Mutations at the interface of a minibinder and a LysR family substrate-binding protein

The starting design was an 80-residue minibinder that laid its second and third helices, and the loop between them, against a LysR family transcriptional regulator substrate-binding protein. All structures and binding outcomes described here were computed, not measured.

Target sequence: MKFSEAGTDSLLNELNHDGTDIVFTRIFSPVSEKYDVIVNESDYFVALVPKNNPLSRFEKIQVQDLRNESFLVLEGTISGTNPIIPILKKPNVQPRIMYEGQRIDLILEMLNEGMGVSVVMDKSFDLTNYPNIAVIPIIPKKSSQLAFIKRKGDMVPVVNLFWEFARNRT

Starting binder sequence: DKEEEEELEKLEKELKKELKKSGGSDDEYKEEFKKLYRRIYKSFQKQNIDEDAKKIALEVLEEYFVEFVKKFLKDKKKKK

Folding the sequences together gives this model.
């Protein structure tokens, strides 16, 4: 199972050392004060649970409430901060993984048939054709932000112009 | 590579369109904006994310950049 951070720390180090002046990335925690950040979009992790699963009755759940479920894991959307990672990495316990891959449509189809659970970002799916899936907030909230990040101070002129535009766009 | 080429072609078409509207033929601005877009795009490609989330993020990036170019060209016309 490959749940790696998306290289955010490595990418930010490039800003300091490689002449890379601006990056566009998803972040899951505040970055160092030595960077300027413009957030484009915010998102957060939710649980997707079949409506026939008793957990669907809760207004909100902790990720630990999913510990005995079978998991449908969406790869590639996660830096090392998906709240299910501690459950999936438990030593001496073989997690019950029914699917692990990049196809959200397969995950939604299985959930709609009453199978498994998943933890994904709230904006990563469309339930229009899947009426048997409940979306349940996870507490504590695990947020993500899509952002432009640069070093503080003046950059080359085109970057400064873009940054001013982006900052004023809100 | 092929996805990057497609996105760069889309940006190039939009830049040519906006430069033509401004009455300018200055390819200098075109190359500067294209280089900036490429740098930002490459930084995003280093993230391991699913294709649907990638498409959504790229649409956000493209929208920002097109609006940026349009505003730059408008401001340049006003200063002349």
């Amino acid at each position: 199972m490959k749940f790696s951070e998306a290289g955010t720390d490595s990418l930010l180090n490039e800003l300091n050392h490689d002449g890379t002046d601006i990056v566009f990335t998803r972040i899951f925690s505040p970055v160092s004060e030595k960077y300027d950040v413009i957030v484009n979009e915010s998102d957060y992790f939710v649980a997707l649970v079949p409506k026939n699963n008793p957990l669907s009755r809760f207004e909100k759940i902790q990720v630990q409430d999913l510990r005995n479920e079978s998991f449908l894991v969406l790869e590639g959307t996660i830096s090392g901060t998906n709240p299910i990672i501690p459950i999936l990495k438990k030593p001496n316990v073989q997690p019950r993984i029914m699917y692990e891959g990049q196809r959200i449509d397969l995950i939604l189809e299985m959930l709609n048939e009453g199978m498994g659970v998943s933890v994904v970002m709230d904006k990563s799916f469309d339930l229009t054709n899947y009426p048997n899936i409940a979306v349940i907030p996870i507490i504590p909230k695990k947020s993500s932000q899509l952002a432009f990040i640069k070093r503080k101070g003046d950059m080359v002129p085109v970057v400064n112009l873009f940054w001013e535009f982006a900052r004023n766009r809100t | 590579d092929k996805e990057e080429e497609e996105e760069l072609e889309k940006l190039e078409k939009e830049l040519k369109k906006e430069l033509k509207k401004s009455g300018g033929s200055d390819d200098e601005y075109k190359e500067e904006f294209k280089k900036l877009y490429r740098r930002i795009y490459k930084s995003f490609q280093k993230q391991n994310i699913d294709e649907d989330a990638k498409k959504i993020a790229l649409e956000v990036l493209e929208e920002y950049f097109v609006e940026f170019v349009k505003k730059f060209l408008k401001d340049k016309k006003k200063k002349k």

The modelled interface had a hydrophobic center, where binder Ile40, Phe44 and Leu61 gathered around Phe24 on a target strand. Beside them, binder Leu36, Phe65, Phe68 and Phe72 covered a target helix bearing Val158, Leu161, Phe162 and Phe165. At the rim, binder Arg39 and Lys46 formed salt bridges with target Asp21 and Glu14, respectively, while binder Glu63 and Glu67 shared target Arg169.

The first variant, N48Q/L61F, was predicted to impair binding and was dropped. In the binder loop, Gln48 gained a backbone hydrogen bond to target Ile78, while Phe61 in the third helix met target Phe24 and Phe148 as leucine had. However, binder Arg39 lost its salt bridge and binder Phe65 left target Phe162, suggesting that the larger side chains were accommodated at a cost elsewhere.

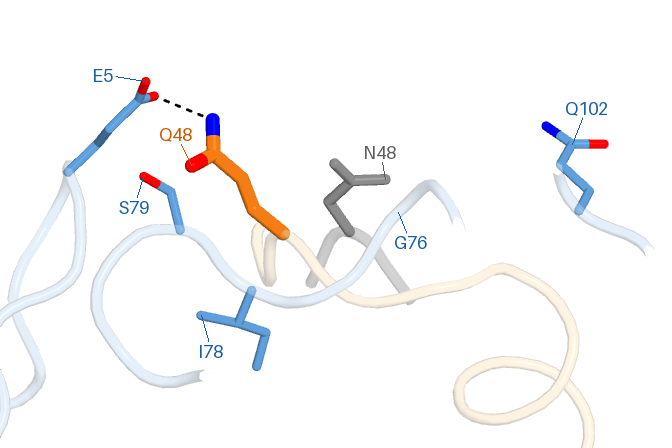
Close-up of N48Q, with the old side chain in gray, the new one in orange, and target residues including Gly76, Ile78 and Gln102 in blue. Throughout, dashed lines are the polar contacts of just the one model drawn; the description keeps to bonds found in a majority of the models.

Q47E/D50E, also made on the starting design, was computed to be unfavorable. Binder Glu47 kept the hydrogen bond to target Thr25 and added one to target Ser79. Binder Glu50, however, made no lasting contact, whereas aspartate had bonded backbone to backbone with target Gly76. Losing that loop anchor may have outweighed the gain.

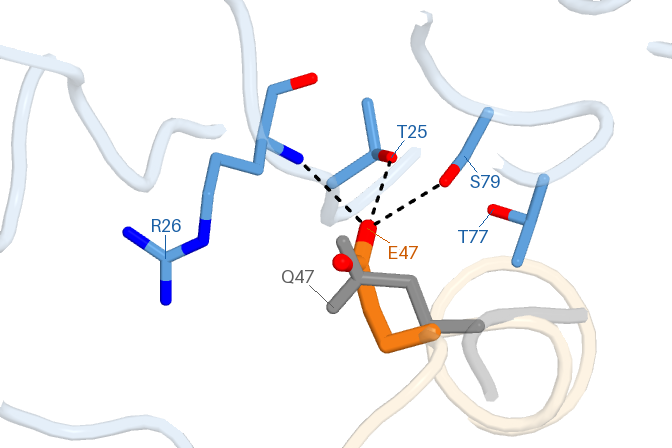
Q47E near target Thr25, Arg26 and Ser79, with the old binder superimposed on the new pose.

A53E/I56H was predicted to improve binding and became the best design so far. Neither of these third-helix positions had steadily engaged the target. Now binder Glu53 formed a salt bridge with target Arg26 and leaned on target Ile78, while binder His56 hydrogen-bonded to target Glu41. The pair probably helped by reaching unused charged groups on the target's strands, although their contributions were not separated.

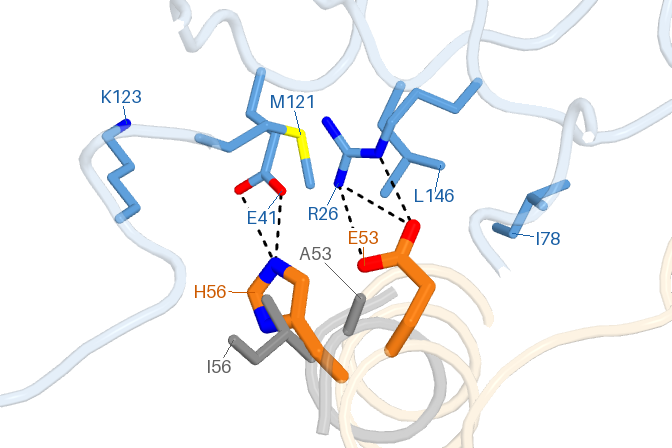
A53E/I56H with target Arg26, Glu41 and Ile78.

Adding L36W/E53I/L61K/E67L to that design was computed to be strongly unfavorable. No reliable pose emerged, so only the earlier contacts offered clues. The mutations removed the acidic partners of target Arg26 and, in part, Arg169, enlarged a side chain facing the target helix, and put a charge where leucine had met target Phe24 and Phe148. Any of these could have contributed.

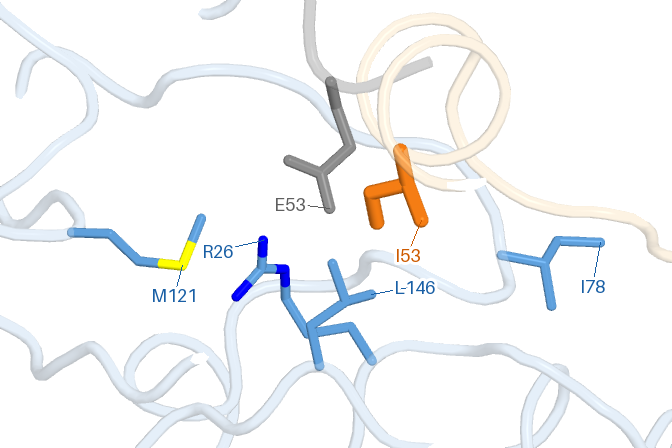
E53I with target Arg26, Ile78 and Met121.

L36W/K71E was predicted to impair binding severely. Binder Glu71 rested on target Phe165 as lysine had. In the second helix, binder Trp36 kept target Val159 and Phe162 but exchanged target Val158 for Ile22. Nearby, binder Ile40 lost target Phe24 and Phe162, and binder Ser43 lost target Val23. The bulky indole may have wedged this helix away from the hydrophobic center, though it was never tested alone.

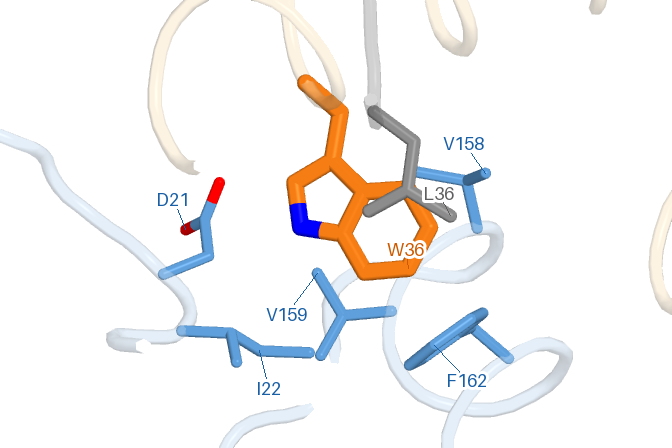
L36W among target Ile22, Val158, Val159 and Phe162.

With R39K/F65M, predicted binding was essentially unchanged, and neither mutation was kept. Binder Lys39 preserved the salt bridge to target Asp21, and binder Met65 took over the ring's contact with target Phe162. Conserving charge at one site and hydrophobicity at the other appeared sufficient, even though binder Phe33 and Phe72 slipped off the target helix.

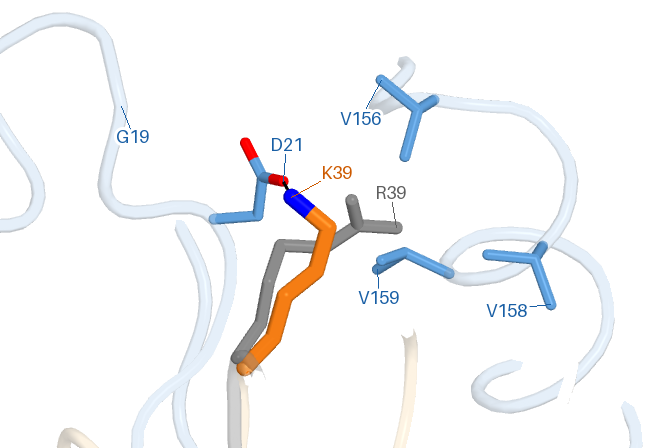
R39K beside target Gly19, Asp21 and Val159.

I49M/E67Q was computed to be neutral and was set aside. In the loop, binder Met49 only grazed target Gln102, whereas isoleucine had rested against target Ile78, and the neighboring backbone bond to target Gly76 disappeared. Binder Gln67 stayed on target Phe165 but gave up the salt bridge to target Arg169. The contacts did not explain why these losses cost so little.

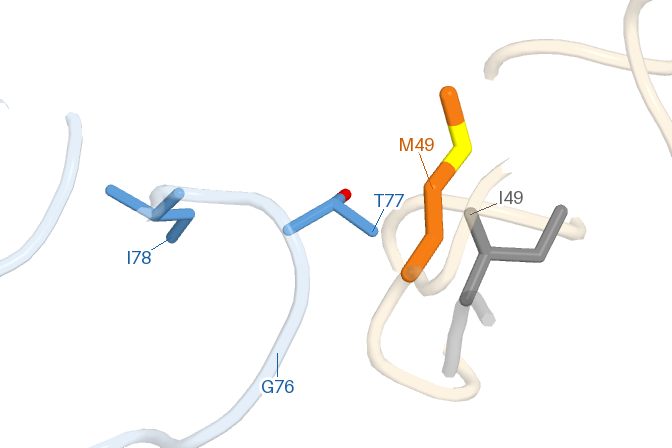
I49M near target Gly76, Thr77 and Ile78.

I40L/K46R/D50K/Y64Q made no appreciable difference to predicted binding and was not adopted. Binder Leu40 added target Val23 and Phe148 to isoleucine's contacts, and binder Arg46 maintained the bridge to target Glu14. Binder Lys50 traded the backbone bond with target Gly76 for contact with target Leu74. Binder Gln64 retained tyrosine's hydrogen bond to target Asn40 but no longer reached target Ala166 or Arg169. Gains and losses may have cancelled.

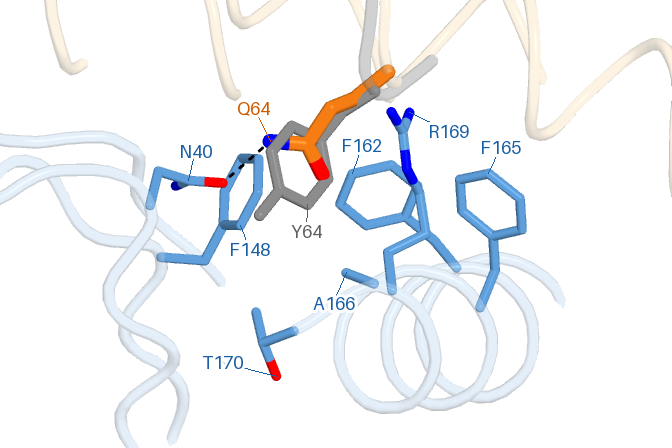
Y64Q with target Asn40, Phe148, Ala166 and Arg169.

The computed effect of E32K/H56L was unfavorable. Binder position 32 merely brushed target Val158 with either charge. Binder Leu56, by contrast, could not replace histidine's hydrogen bond to target Glu41 and found no stable partner. This made H56L the likelier cause and suggested that the site called for a polar side chain.

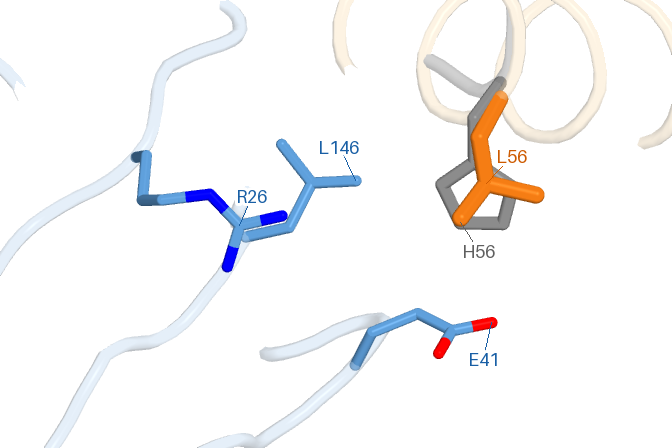
H56L with target Arg26, Glu41 and Leu146.

V60A/E67R was predicted to impair binding. In the third helix, binder Val60 had touched target Phe24, Asn40 and Leu146, but the shorter alanine scarcely reached the surface. Binder Arg67 put a positive charge where glutamate had paired with target Arg169, and the bridge from binder Glu63 vanished too. Reduced packing and charge repulsion were both plausible causes.

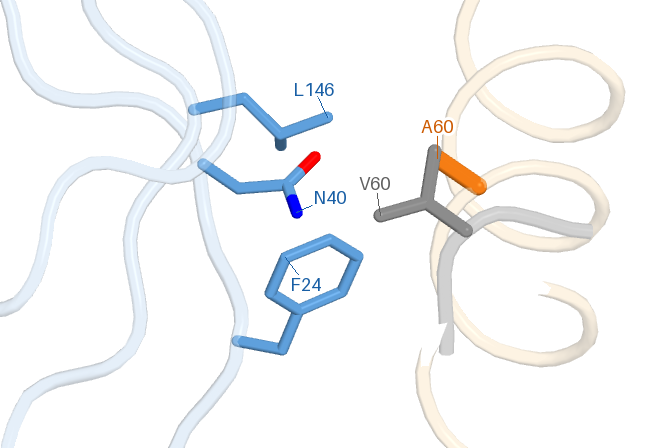
V60A with target Phe24, Asn40 and Leu146.

V60P/E63H left computed binding about where it was, so the best design so far still carried only A53E/I56H. Neither new residue held on to the target, which removed valine's packing and a salt bridge to target Arg169. Meanwhile, binder Phe44 gained a backbone hydrogen bond to target Phe24 and contact with target Leu146. That may have compensated, although proline is usually costly within a helix.

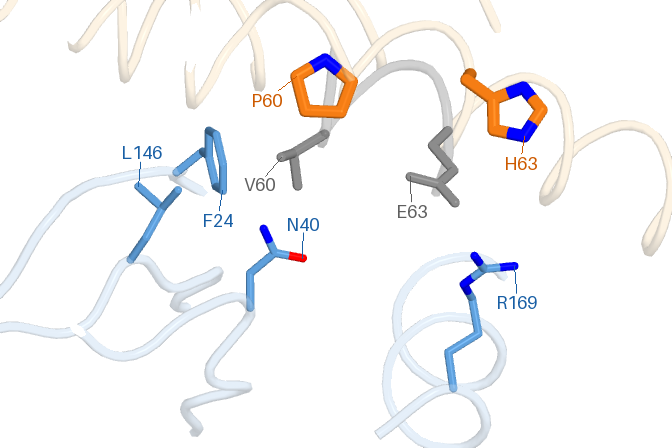
V60P/E63H with target Phe24, Asn40, Leu146 and Arg169.

The variant L61F/E63N/E67Q/F72K was computed to be unfavorable. The amides at binder positions 63 and 67 could not form salt bridges with target Arg169, and binder Lys72 replaced an aromatic ring against target Leu161. Binder Phe61 kept leucine's partners but, as in the earlier variant containing it, binder Phe65 lost target Phe162. Binder Ile40 and Ala57 also left target Phe24, so central crowding may have compounded the loss of charge pairing.

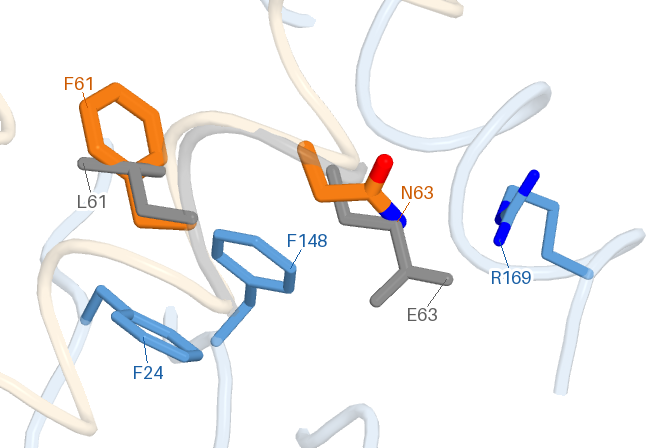
L61F/E63N with target Phe24, Phe148 and Arg169.

E32V/K46L/E67R/F68N was predicted to impair binding greatly. The binder could not be placed with confidence, leaving its new contacts unknown. Binder Phe68 had spanned target Leu161, Phe162 and Phe165, a hydrophobic patch poorly suited to a small, polar asparagine. The side chains bridging from binder positions 46 and 67 to target Glu14 and Arg169 were also replaced, so no single mutation could be blamed.

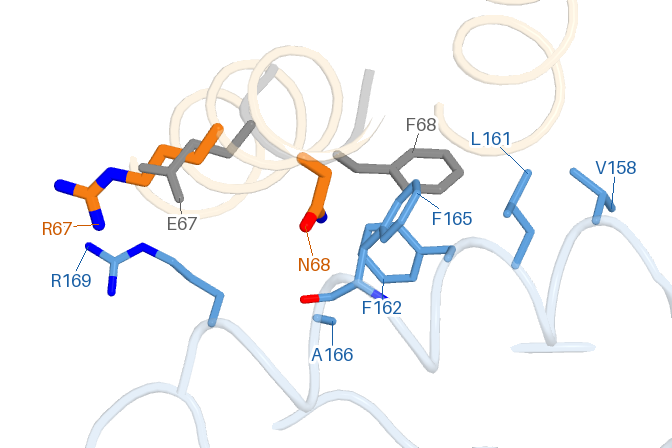
F68N/E67R with target Leu161, Phe162, Phe165 and Arg169.

I40L/D50P was computed to be favorable and was carried forward. Binder Leu40 again reached target Val23 and Phe148 as well as Ile22, Phe24 and Phe162. Binder Pro50 lay against target Leu74 and Gly76, giving up aspartate's backbone bond. Binder Phe44 and Gln47 gained hydrogen bonds to the backbone of target Phe24 and Arg26, respectively. These bonds and the leucine contacts had also appeared in the neutral variant containing I40L, so they did not guarantee improvement. Proline may have steadied the loop, or the other mutations in that variant may have masked a benefit of leucine.

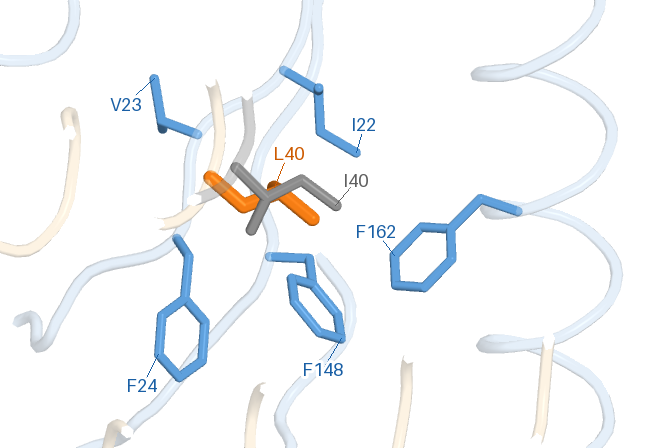
I40L among target Ile22, Val23, Phe24, Phe148 and Phe162.

Against this new best design so far, D52N/V60Q was predicted to be neutral and was not retained. Binder Asn52 settled onto target Ile104, which aspartate had only skimmed, and hydrogen-bonded to target Ser124. Binder Gln60 exchanged valine's contact with target Leu146 for a hydrogen bond to target Glu41. The lost packing, together with a broken salt bridge between binder Glu63 and target Arg169, may have offset these additions.

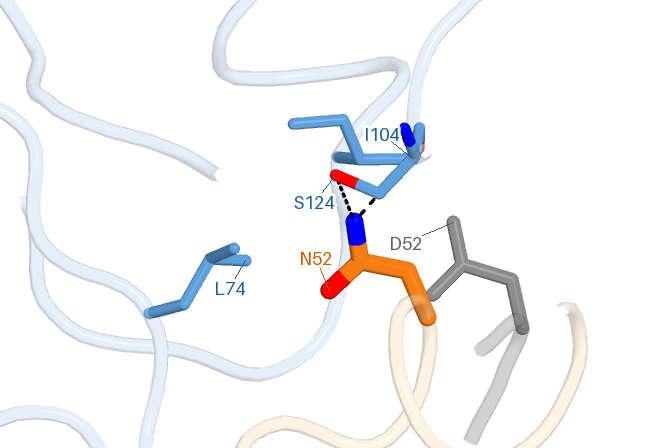
D52N with target Leu74, Ile104 and Ser124.

D52N/A57G/V60Q/Y64V was predicted to improve binding, and all four mutations were kept. Binder Asn52 again engaged target Ile104 and Ser124, while binder Gln60 now lay against both target Glu41 and Leu146. Binder Gly57 retained little of alanine's contact with target Phe24 and Leu146. Binder Val64 lost tyrosine's hydrogen bonds to target Asn40 and Arg169, but still touched target Phe148 and Arg169 and newly reached target Phe162. Since D52N/V60Q alone had been neutral, the gain appeared to require A57G, Y64V or both. Smaller side chains perhaps let the third helix seat more comfortably.

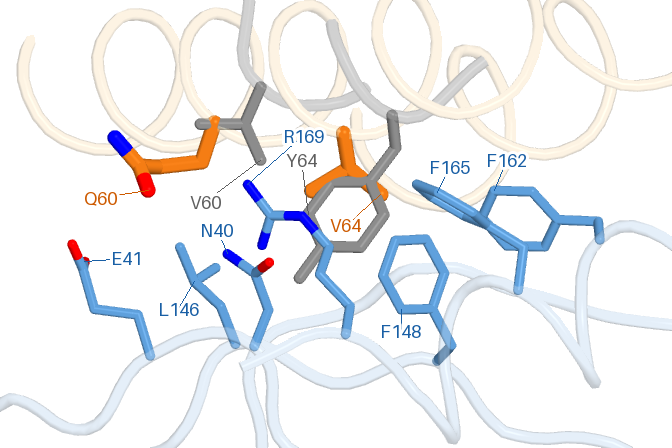
Y64V/V60Q with target Glu41, Leu146, Phe148, Phe162 and Arg169.

Adding L40M/S43M had little computed effect, and the pair was left out. Binder Met40 lost leucine's contacts with target Val23 and Phe24. Binder Met43 gave up serine's hydrogen bond to the backbone of target Phe24 and reached target Leu11 and Glu14 instead. Binder Phe44 also lost its backbone bond, but binder Glu53 recovered a lapsed salt bridge to target Arg26, possibly helping to balance the losses.

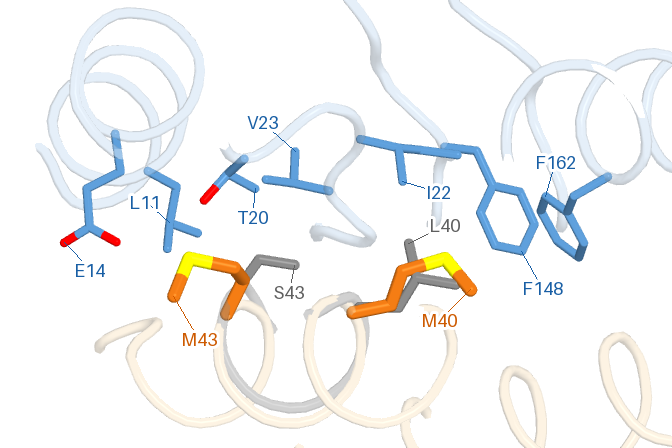
L40M/S43M with target Leu11, Glu14, Ile22, Phe148 and Phe162.

The best design overall carried I40L/D50P/D52N/A53E/I56H/A57G/V60Q/Y64V. It was predicted to bind far better than the starting design, and its interface was modelled with confidence.

Final binder sequence: DKEEEEELEKLEKELKKELKKSGGSDDEYKEEFKKLYRRLYKSFQKQNIPENEKKHGLEQLEEVFVEFVKKFLKDKKKKK

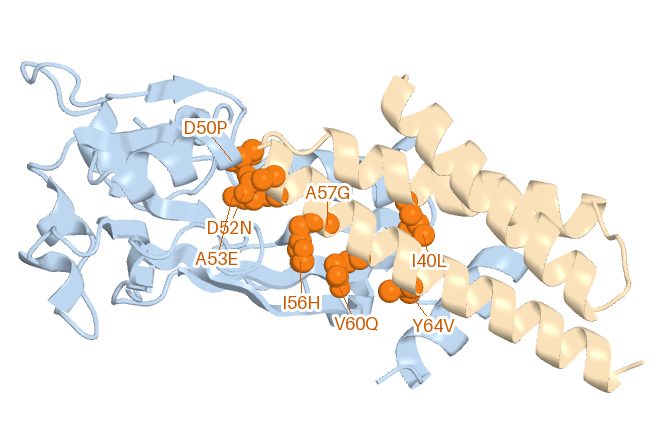
The final complex, with the target in pale blue, the binder in pale orange, and side chains that differ from the starting design as orange spheres.

Taken together, the predictions favored a well-fitted hydrophobic center over target Phe24, Phe148 and Phe162. The binder supplied it with leucines at positions 36, 40 and 61, phenylalanines at 44 and 68, and a nonpolar residue at 65, with valine at 64 succeeding alongside glycine at 57. Extra bulk or polarity often seemed costly here: every variant with tryptophan at 36, phenylalanine or lysine at 61, or asparagine at 68 fared worse, although each carried other mutations.

Around that center, the predictions favored complementary polar groups. These included binder His56 for target Glu41, introduced together with binder Glu53, and a positive residue at binder position 46 for target Glu14. In the loop they favored binder Gln47 bonded to the target strand and, in combination with I40L, binder Pro50 against target Leu74 and Gly76. They also favored keeping an acid at binder position 63 or 67 opposite target Arg169. Replacing one of the two was sometimes tolerated, whereas variants that replaced both, or put arginine at 67, were predicted to bind less well.